An isoleucine on the outer face of a helix, flanked by charged side chains, marks the middle of the site considered here. The target is a bacterial ribosomal subunit interface protein, and the binder is a nanobody (VHH). All structures and outcomes below are computed predictions, and experiments might show something different.

Target sequence: MSRLKINFETPQFTADKSLLDYISIKLAKAENYFDNIQSIDVYLKLENAGQIKDKQVDLKLRVPGKTLLASGADKSFEAAYDQAAGGLKKQILKYKERLRVSK

Starting nanobody sequence: QVQLQESGGGLVQAGGSLRLSCAASGSRGTFIVSGWYRQAPGKEREFVAAITSSGLTDYADSVKGRFTISRDNAKNTVYLQMNSLKPEDTAVYYCAVYRRGYTIEQYWGQGTQVTVSS

Structure prediction before any mutation:
Amino acid sequence: MSRLKINFETPQFTADKSLLDYISIKLAKAENYFDNIQSIDVYLKLENAGQIKDKQVDLKLRVPGKTLLASGADKSFEAAYDQAAGGLKKQILKYKERLRVSK
Amino acid sequence: QVQLQESGGGLVQAGGSLRLSCAASGSRGTFIVSGWYRQAPGKEREFVAAITSSGLTDYADSVKGRFTISRDNAKNTVYLQMNSLKPEDTAVYYCAVYRRGYTIEQYWGQGTQVTVSS
């Protein structure tokens, strides 16, 4: 079985346990999308130039031969994560489709 | 390293119940997520349920209200109570855990068969 590795990066603060748990259980639920994923980096950032949506999440997925990137920004890290994860799902689907078509 | 052993599978009639157990050994420490997945013949593995170290739970829509995930930290064991079983619940059920180390690493059990007869 494949072994997914997840890294959390919070360069500007210490993320609380409830936030890390939220993201972790969501990643566990989405396991079907990650079958060939080697690792996921989750970056939690504050981008606060006076904007209401100042919580940013970047997701970096390593797959065979490629790195996929998705981002989200919102009033909370949970909402920013959900936005980034939605974009990442679209990229995973495109990656898988390109593999099928290019054979 | 972490070793997971599922138990409690078997044959049961539709409408019946089973309780699956997943005992962890080989390492100490809190798993940030423990979960159950299942795979029917010829189908992709699918998420069933998960529980975090803080007690947050999530379920697949197809099992919500019928299945309950829980854990016993003293026994380092996670459980799946499966009620109102249907033939479509027939699958090999796998336990998985996510352990914090330098990175978060996922570990899988070998699986236990659940067969629901109509």

Numbering is sequential along each chain and follows no antibody scheme. The central isoleucine is the target's Ile25. In the starting complex, the nanobody's CDR2 covers it, while framework residues meet the target's Ala28, Lys29 and Glu31 farther along the helix. CDR3 runs beside the target's first strand, forming backbone hydrogen bonds with Leu4 and Ile6. Each variant is built on, and compared with, the current lead, which is initially the starting sequence.

The first variant, T52F in CDR2, is predicted to make the binder stick to the target far less tightly. The original threonine rests against the target's Asp21 and Ile25, whereas the phenylalanine variant cannot be placed on the target with confidence. A plausible inference is that the ring is too large for a position so close to the helix.

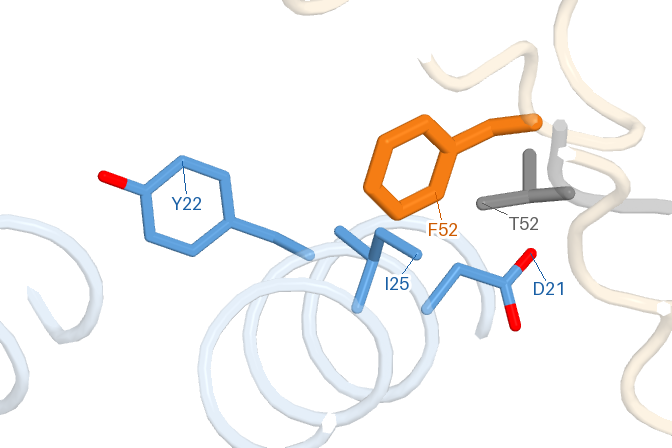
T52F is shown with target Asp21, Tyr22 and Ile25, the old side chain in gray, the new one in orange and the target's residues in blue. The close-ups each come from a single predicted structure, whose polar contacts are dashed; a bond that most other predictions lack is treated as absent in the text.

Adding D58R to CDR2 is expected to make binding much weaker. The aspartate lies against the target's Ile25 and forms a salt bridge with its Lys29; with arginine, no reliable binding arrangement emerges. Reversing the charge probably turns attraction to that lysine into repulsion.

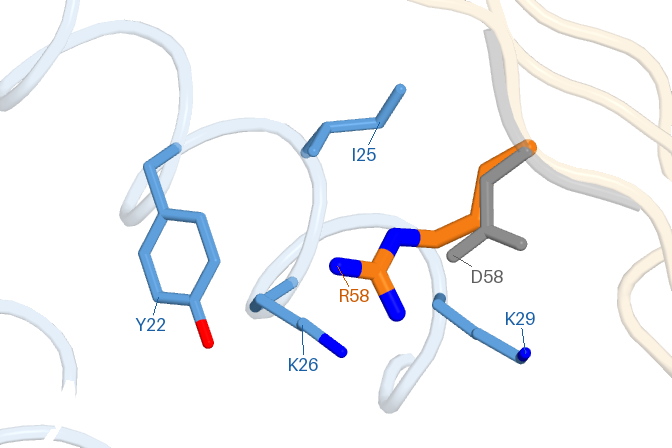
D58R, laid onto the earlier design's pose, is shown with target Tyr22, Ile25, Lys26 and Lys29.

For T103S in CDR3, the model output is improved binding. Threonine sits against the target's Asn7, while the smaller serine only brushes Lys5, Ile6 and Asn7. Elsewhere, the binder's Ile32 gains contact with target Leu20 and Ser24, and its Arg45 meets target Met1 while giving up a backbone hydrogen bond to Asn32. Removing a methyl group may let the nanobody settle slightly differently. This variant becomes the current lead.

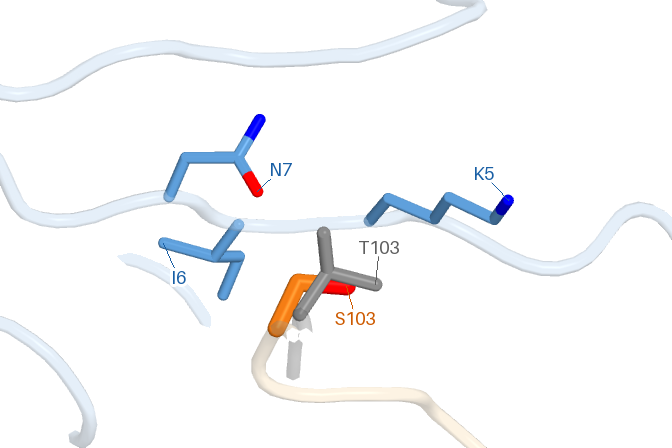
T103S is shown with target Lys5, Ile6 and Asn7.

Put simply, T57I in CDR2 is predicted to make the binder hold the target more tightly. Both threonine and isoleucine merely graze the target's Ile25, so direct contact does not explain the gain. The binder's nearby Ser54 acquires a backbone hydrogen bond with target Asp21, which suggests an indirect effect on the loop. The current lead now carries T103S/T57I.

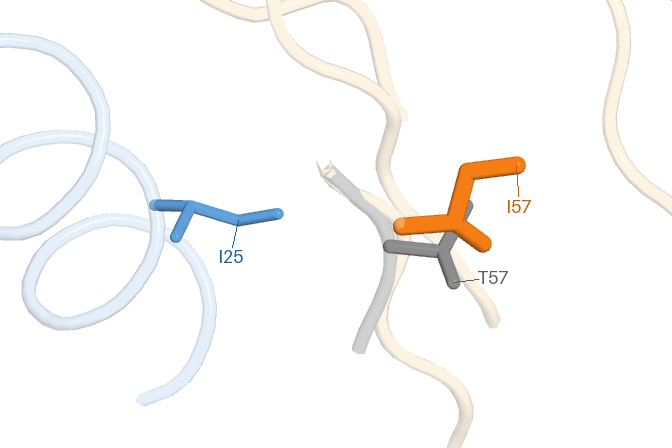
T57I is shown with target Ile25.

Introducing I32F into CDR1 is expected to weaken binding greatly. The isoleucine nestles against the target's Leu20, Asp21 and Ser24, but the phenylalanine variant has no dependable placement. Both residues are hydrophobic, so the size and shape of the ring are the likelier problem.

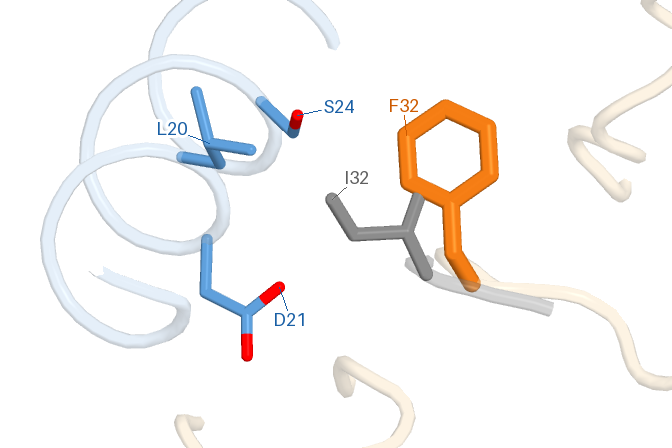
I32F is shown with target Leu20, Asp21 and Ser24.

The model output for V33T, also in CDR1, is severely impaired binding. Valine contacts the target's Ser24 and Ile25, and with threonine the arrangement of the complex becomes uncertain. The two side chains are nearly the same size, which suggests that a hydroxyl is a poor replacement for a methyl group in this spot.

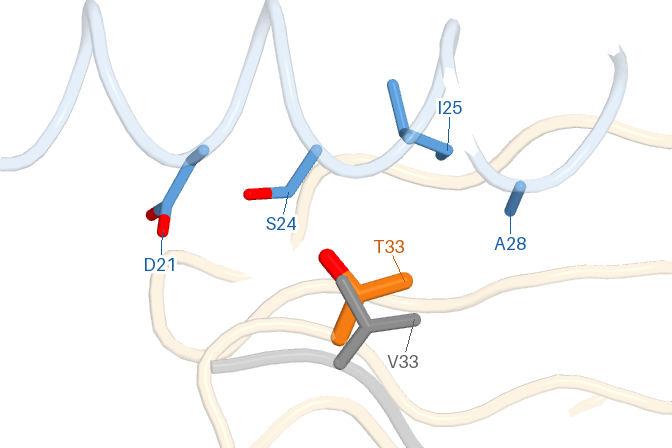
V33T is shown with target Asp21, Ser24, Ile25 and Ala28.

With I32V, the binder is predicted to stick about as well as before. The shorter valine no longer reaches the target's Leu20 and only skims Asp21 and Ser24. The full set of isoleucine contacts thus appears dispensable, and this position tolerates losing a carbon far better than gaining a ring. The current lead keeps Ile32.

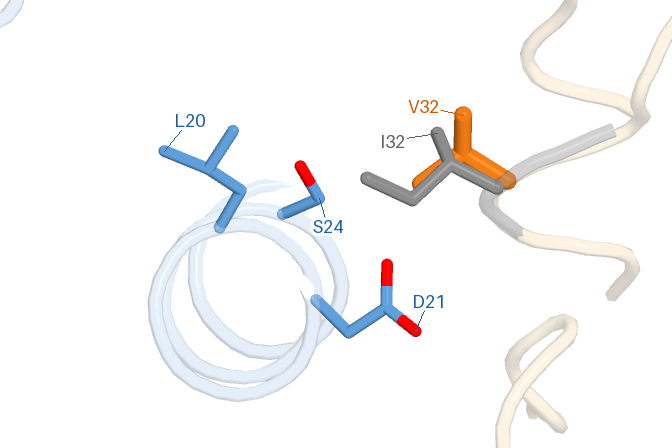
I32V is shown with target Leu20, Asp21 and Ser24.

Adding S54Y to CDR2 is expected to make binding weaker. Serine hydrogen-bonds to the target's Asp21 through both its side chain and its backbone, while tyrosine lies against Lys17 and Asp21 without either bond. The binder also loses the hydrogen bond from its Ser53 to target Lys17 and the contact between its Ile32 and target Ser24. Added surface apparently cannot replace these short polar links.

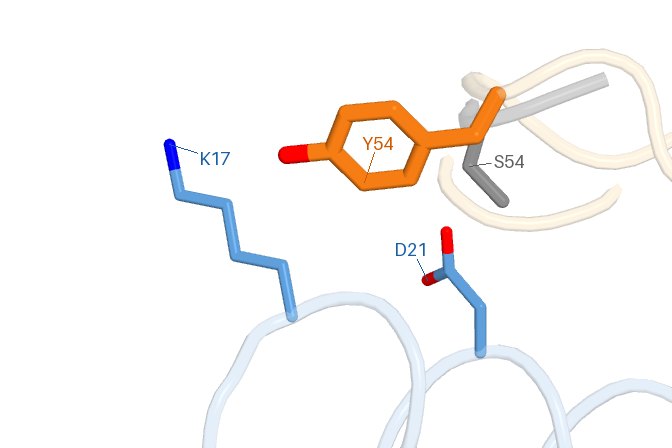
S54Y is shown with target Lys17 and Asp21.

For D58P, the model indicates strongly impaired binding. No trustworthy complex is obtained, in contrast to the aspartate's contact with target Ile25 and salt bridge with Lys29. Proline removes the negative charge and also constrains the backbone, and either effect could be responsible.

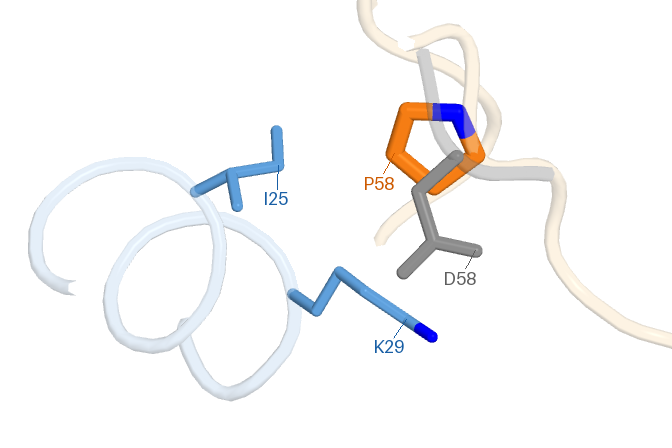
D58P is shown with target Ile25 and Lys29.

V33I is predicted to make the binder grip the target far less tightly. Valine touches the target's Ser24 and Ile25, whereas isoleucine touches Ser24 and Ala28. The binder's Gln106 loses its hydrogen bonds to the backbone of target Leu4, and its Ile32 leaves target Ser24. A new salt bridge from binder Glu44 to target Lys96 and a hydrogen bond from binder Tyr98 to target Glu31 do not compensate. Together with V33T, this suggests that position 33 is sensitive to both size and polarity.

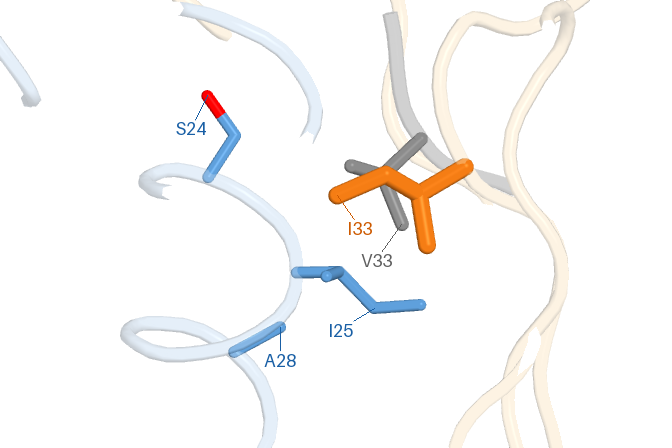
V33I is shown with target Ser24, Ile25 and Ala28.

Placing Y107R in CDR3 is expected to weaken binding. Tyrosine lies against the target's Arg3 and hydrogen-bonds to it, but arginine makes no lasting contact with the target. The binder's Ile32 again loses target Ser24, although its Arg45 gains a salt bridge with target Asp35. A positive side chain is probably a poor partner for Arg3.

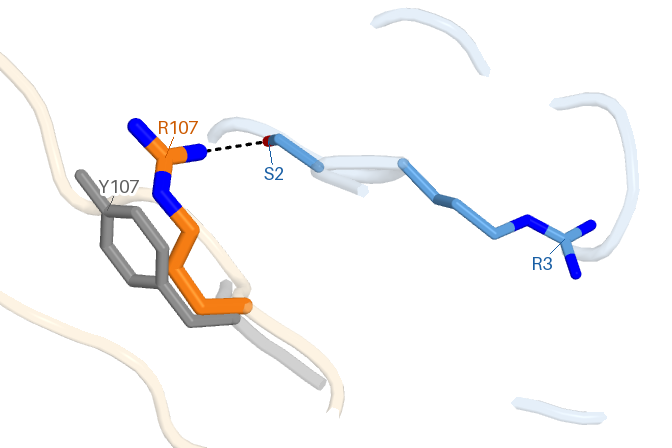
Y107R is shown with target Ser2 and Arg3.

The model output for I32Y is greatly impaired binding. Tyrosine retains the isoleucine's contacts with target Leu20 and Ser24 and loses the one with Asp21. That loss alone hardly explains so large a drop, since valine gives up more contact at no evident cost. As with phenylalanine, aromatic bulk seems to fit poorly here.

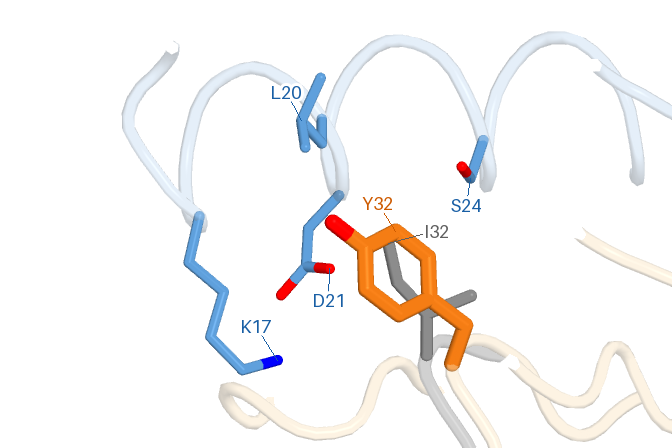
I32Y is shown with target Lys17, Leu20, Asp21 and Ser24.

In plain terms, Y107V is predicted to make the binder stick less tightly. Valine preserves neither the tyrosine's contact with target Arg3 nor its hydrogen bond, and the binder's Ile32 slips off target Ser24. Because valine is neutral, charge repulsion cannot account for both changes at position 107; their shared feature is the loss of the ring beside Arg3.

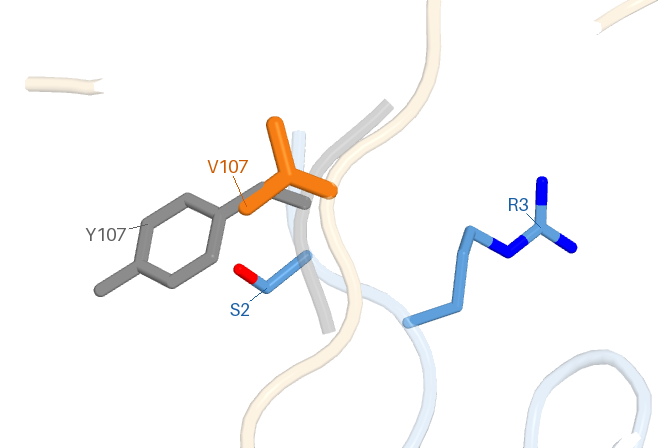
Y107V is shown with target Ser2 and Arg3.

Adding Y107W is expected to make little difference to binding. Tryptophan still rests against the target's Arg3, though without the tyrosine's hydrogen bond, and the binder's Arg45 gains a salt bridge with target Asp35. The three changes at this position suggest that an aromatic face, a common partner for arginine, matters more than the hydroxyl. The current lead keeps Tyr107.

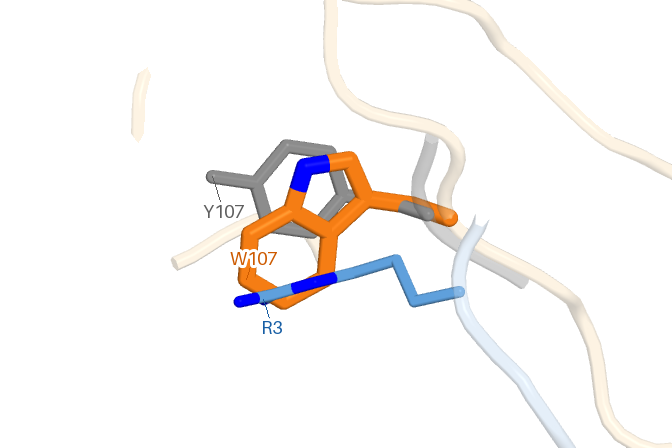
Y107W is shown with target Arg3.

For S53K in CDR2, the computed result is sharply impaired binding. Serine hydrogen-bonds to the target's Lys17 and Asp21, whereas lysine loses both bonds and brings a positive charge close to Lys17. The binder's Ile32 also leaves target Ser24, and its distant Gln106 loses side-chain contact and a backbone hydrogen bond with target Leu4. Local repulsion may therefore disturb the seating of the whole nanobody.

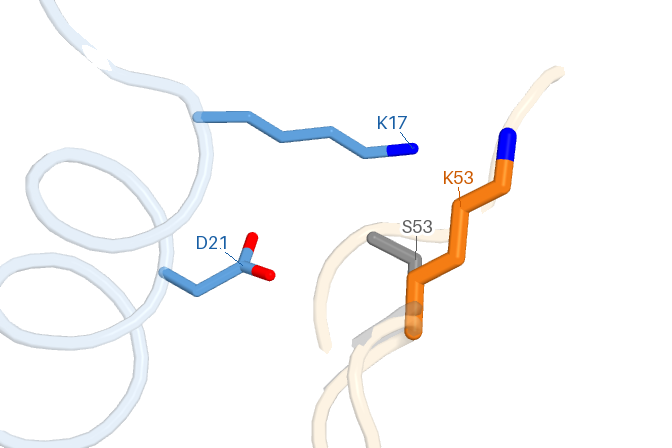
S53K is shown with target Lys17 and Asp21.

Put simply, D58E is predicted to make the binder stick more tightly. Glutamate keeps the aspartate's contacts with target Ile25 and Lys29 and, being one carbon longer, forms salt bridges with both Lys26 and Lys29. The binder's Arg45 also pairs with target Asp35, but that bridge appears in Y107R and Y107W without a net gain, so the second lysine is the likelier explanation. The current lead becomes T103S/T57I/D58E.

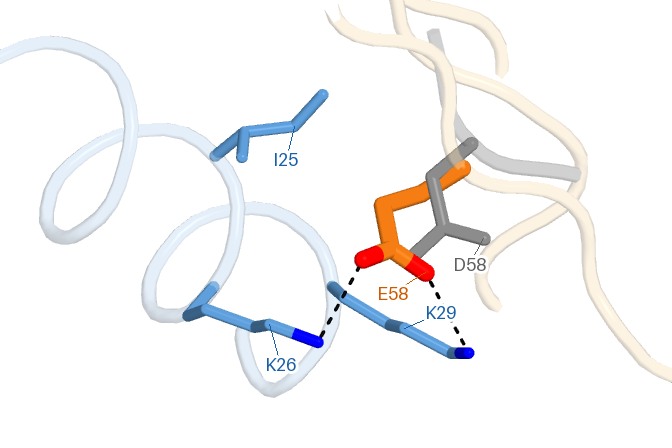
D58E is shown with target Ile25, Lys26 and Lys29.

Introducing L56F into CDR2 is expected to make binding weaker. In the current lead, leucine contacts the target's Tyr22, while phenylalanine spreads across Ser18, Asp21, Tyr22 and Ile25. The binder's Ser54 also comes to rest against target Asp21, but its Ile32 loses target Ser24 and its Arg45 loses the bridge to target Asp35. The ring may gain local contact at the expense of the fit elsewhere.

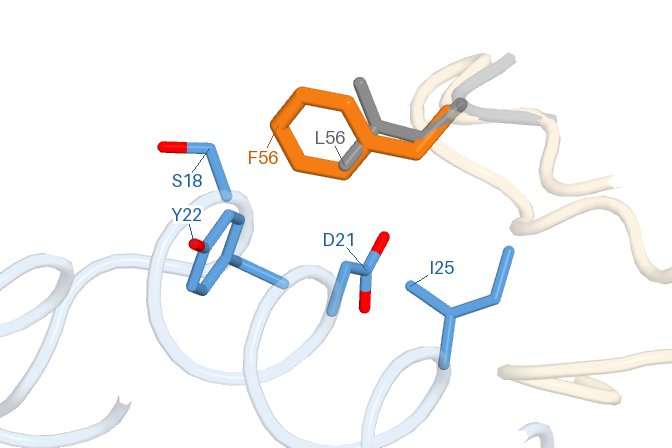
L56F is shown with target Ser18, Asp21, Tyr22 and Ile25.

The model output for S103Y is impaired binding. Serine makes only light contact with the target's Lys5, Ile6 and Asn7. Tyrosine lies along Lys5 and hydrogen-bonds to it, but the binder's Glu105 loses its salt bridge with that same lysine, which appears to be an unfavorable exchange. Of the three residues seen at position 103, the smallest fares best.

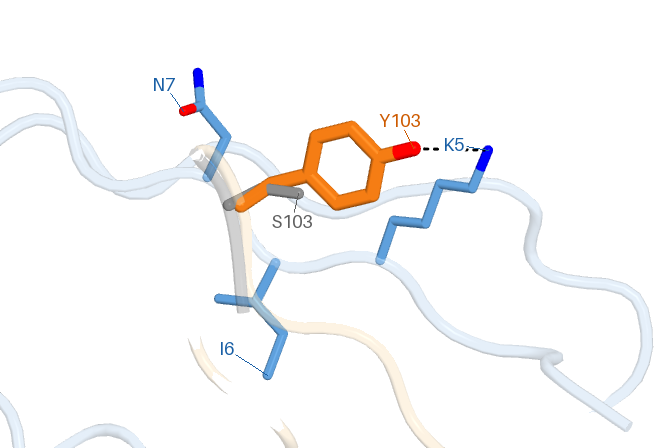
S103Y is shown with target Lys5, Ile6 and Asn7.

The best design overall carries T103S/T57I/D58E. It is predicted to bind far better than the starting nanobody, although confidence in its modelled interface is only moderate.

Final nanobody sequence: QVQLQESGGGLVQAGGSLRLSCAASGSRGTFIVSGWYRQAPGKEREFVAAITSSGLIEYADSVKGRFTISRDNAKNTVYLQMNSLKPEDTAVYYCAVYRRGYSIEQYWGQGTQVTVSS

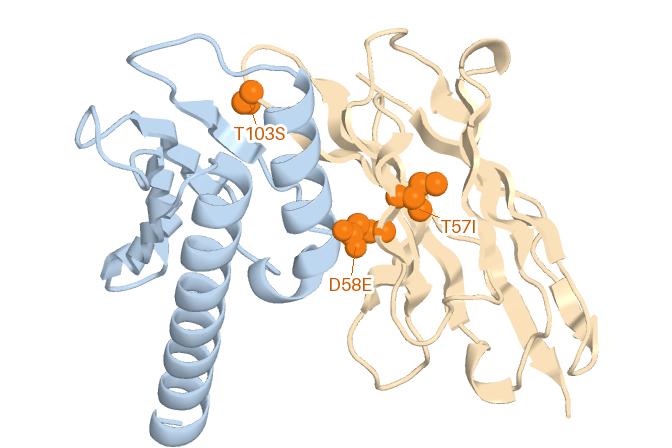
The whole final complex is shown with the target in pale blue, the binder in pale orange and the side chains that differ from the start as orange spheres.

Along the target helix, the predictions favor compact side chains and matched charges. Around the target's Ser24 and Ile25, they favor valine at binder position 33, isoleucine or valine at 32, and threonine over phenylalanine at 52. Serines at 53 and 54 suit the polar end near target Lys17 and Asp21, and leucine at 56 suits target Tyr22. Position 58 is best served by an acid long enough to reach both Lys26 and Lys29 of the target. Isoleucine is preferred to threonine at 57, apparently for indirect reasons.

Along the target's N-terminal segment, the favored design pairs the backbones of binder Ile104 and Gln106 with target Ile6 and Leu4. It has a small residue at 103, Glu105 facing target Lys5, and an aromatic ring at 107 against target Arg3. The binder's Tyr37, Arg45, Phe47, Tyr98 and Trp108 complete the interface around target Ala28 and Glu31, although none of them is varied here. The predictions argue against aromatic bulk at binder positions 32, 52, 54, 56 and 103, a larger or more polar residue at 33, proline at 58, and positive charge facing the target's Arg3, Lys17 or Lys29.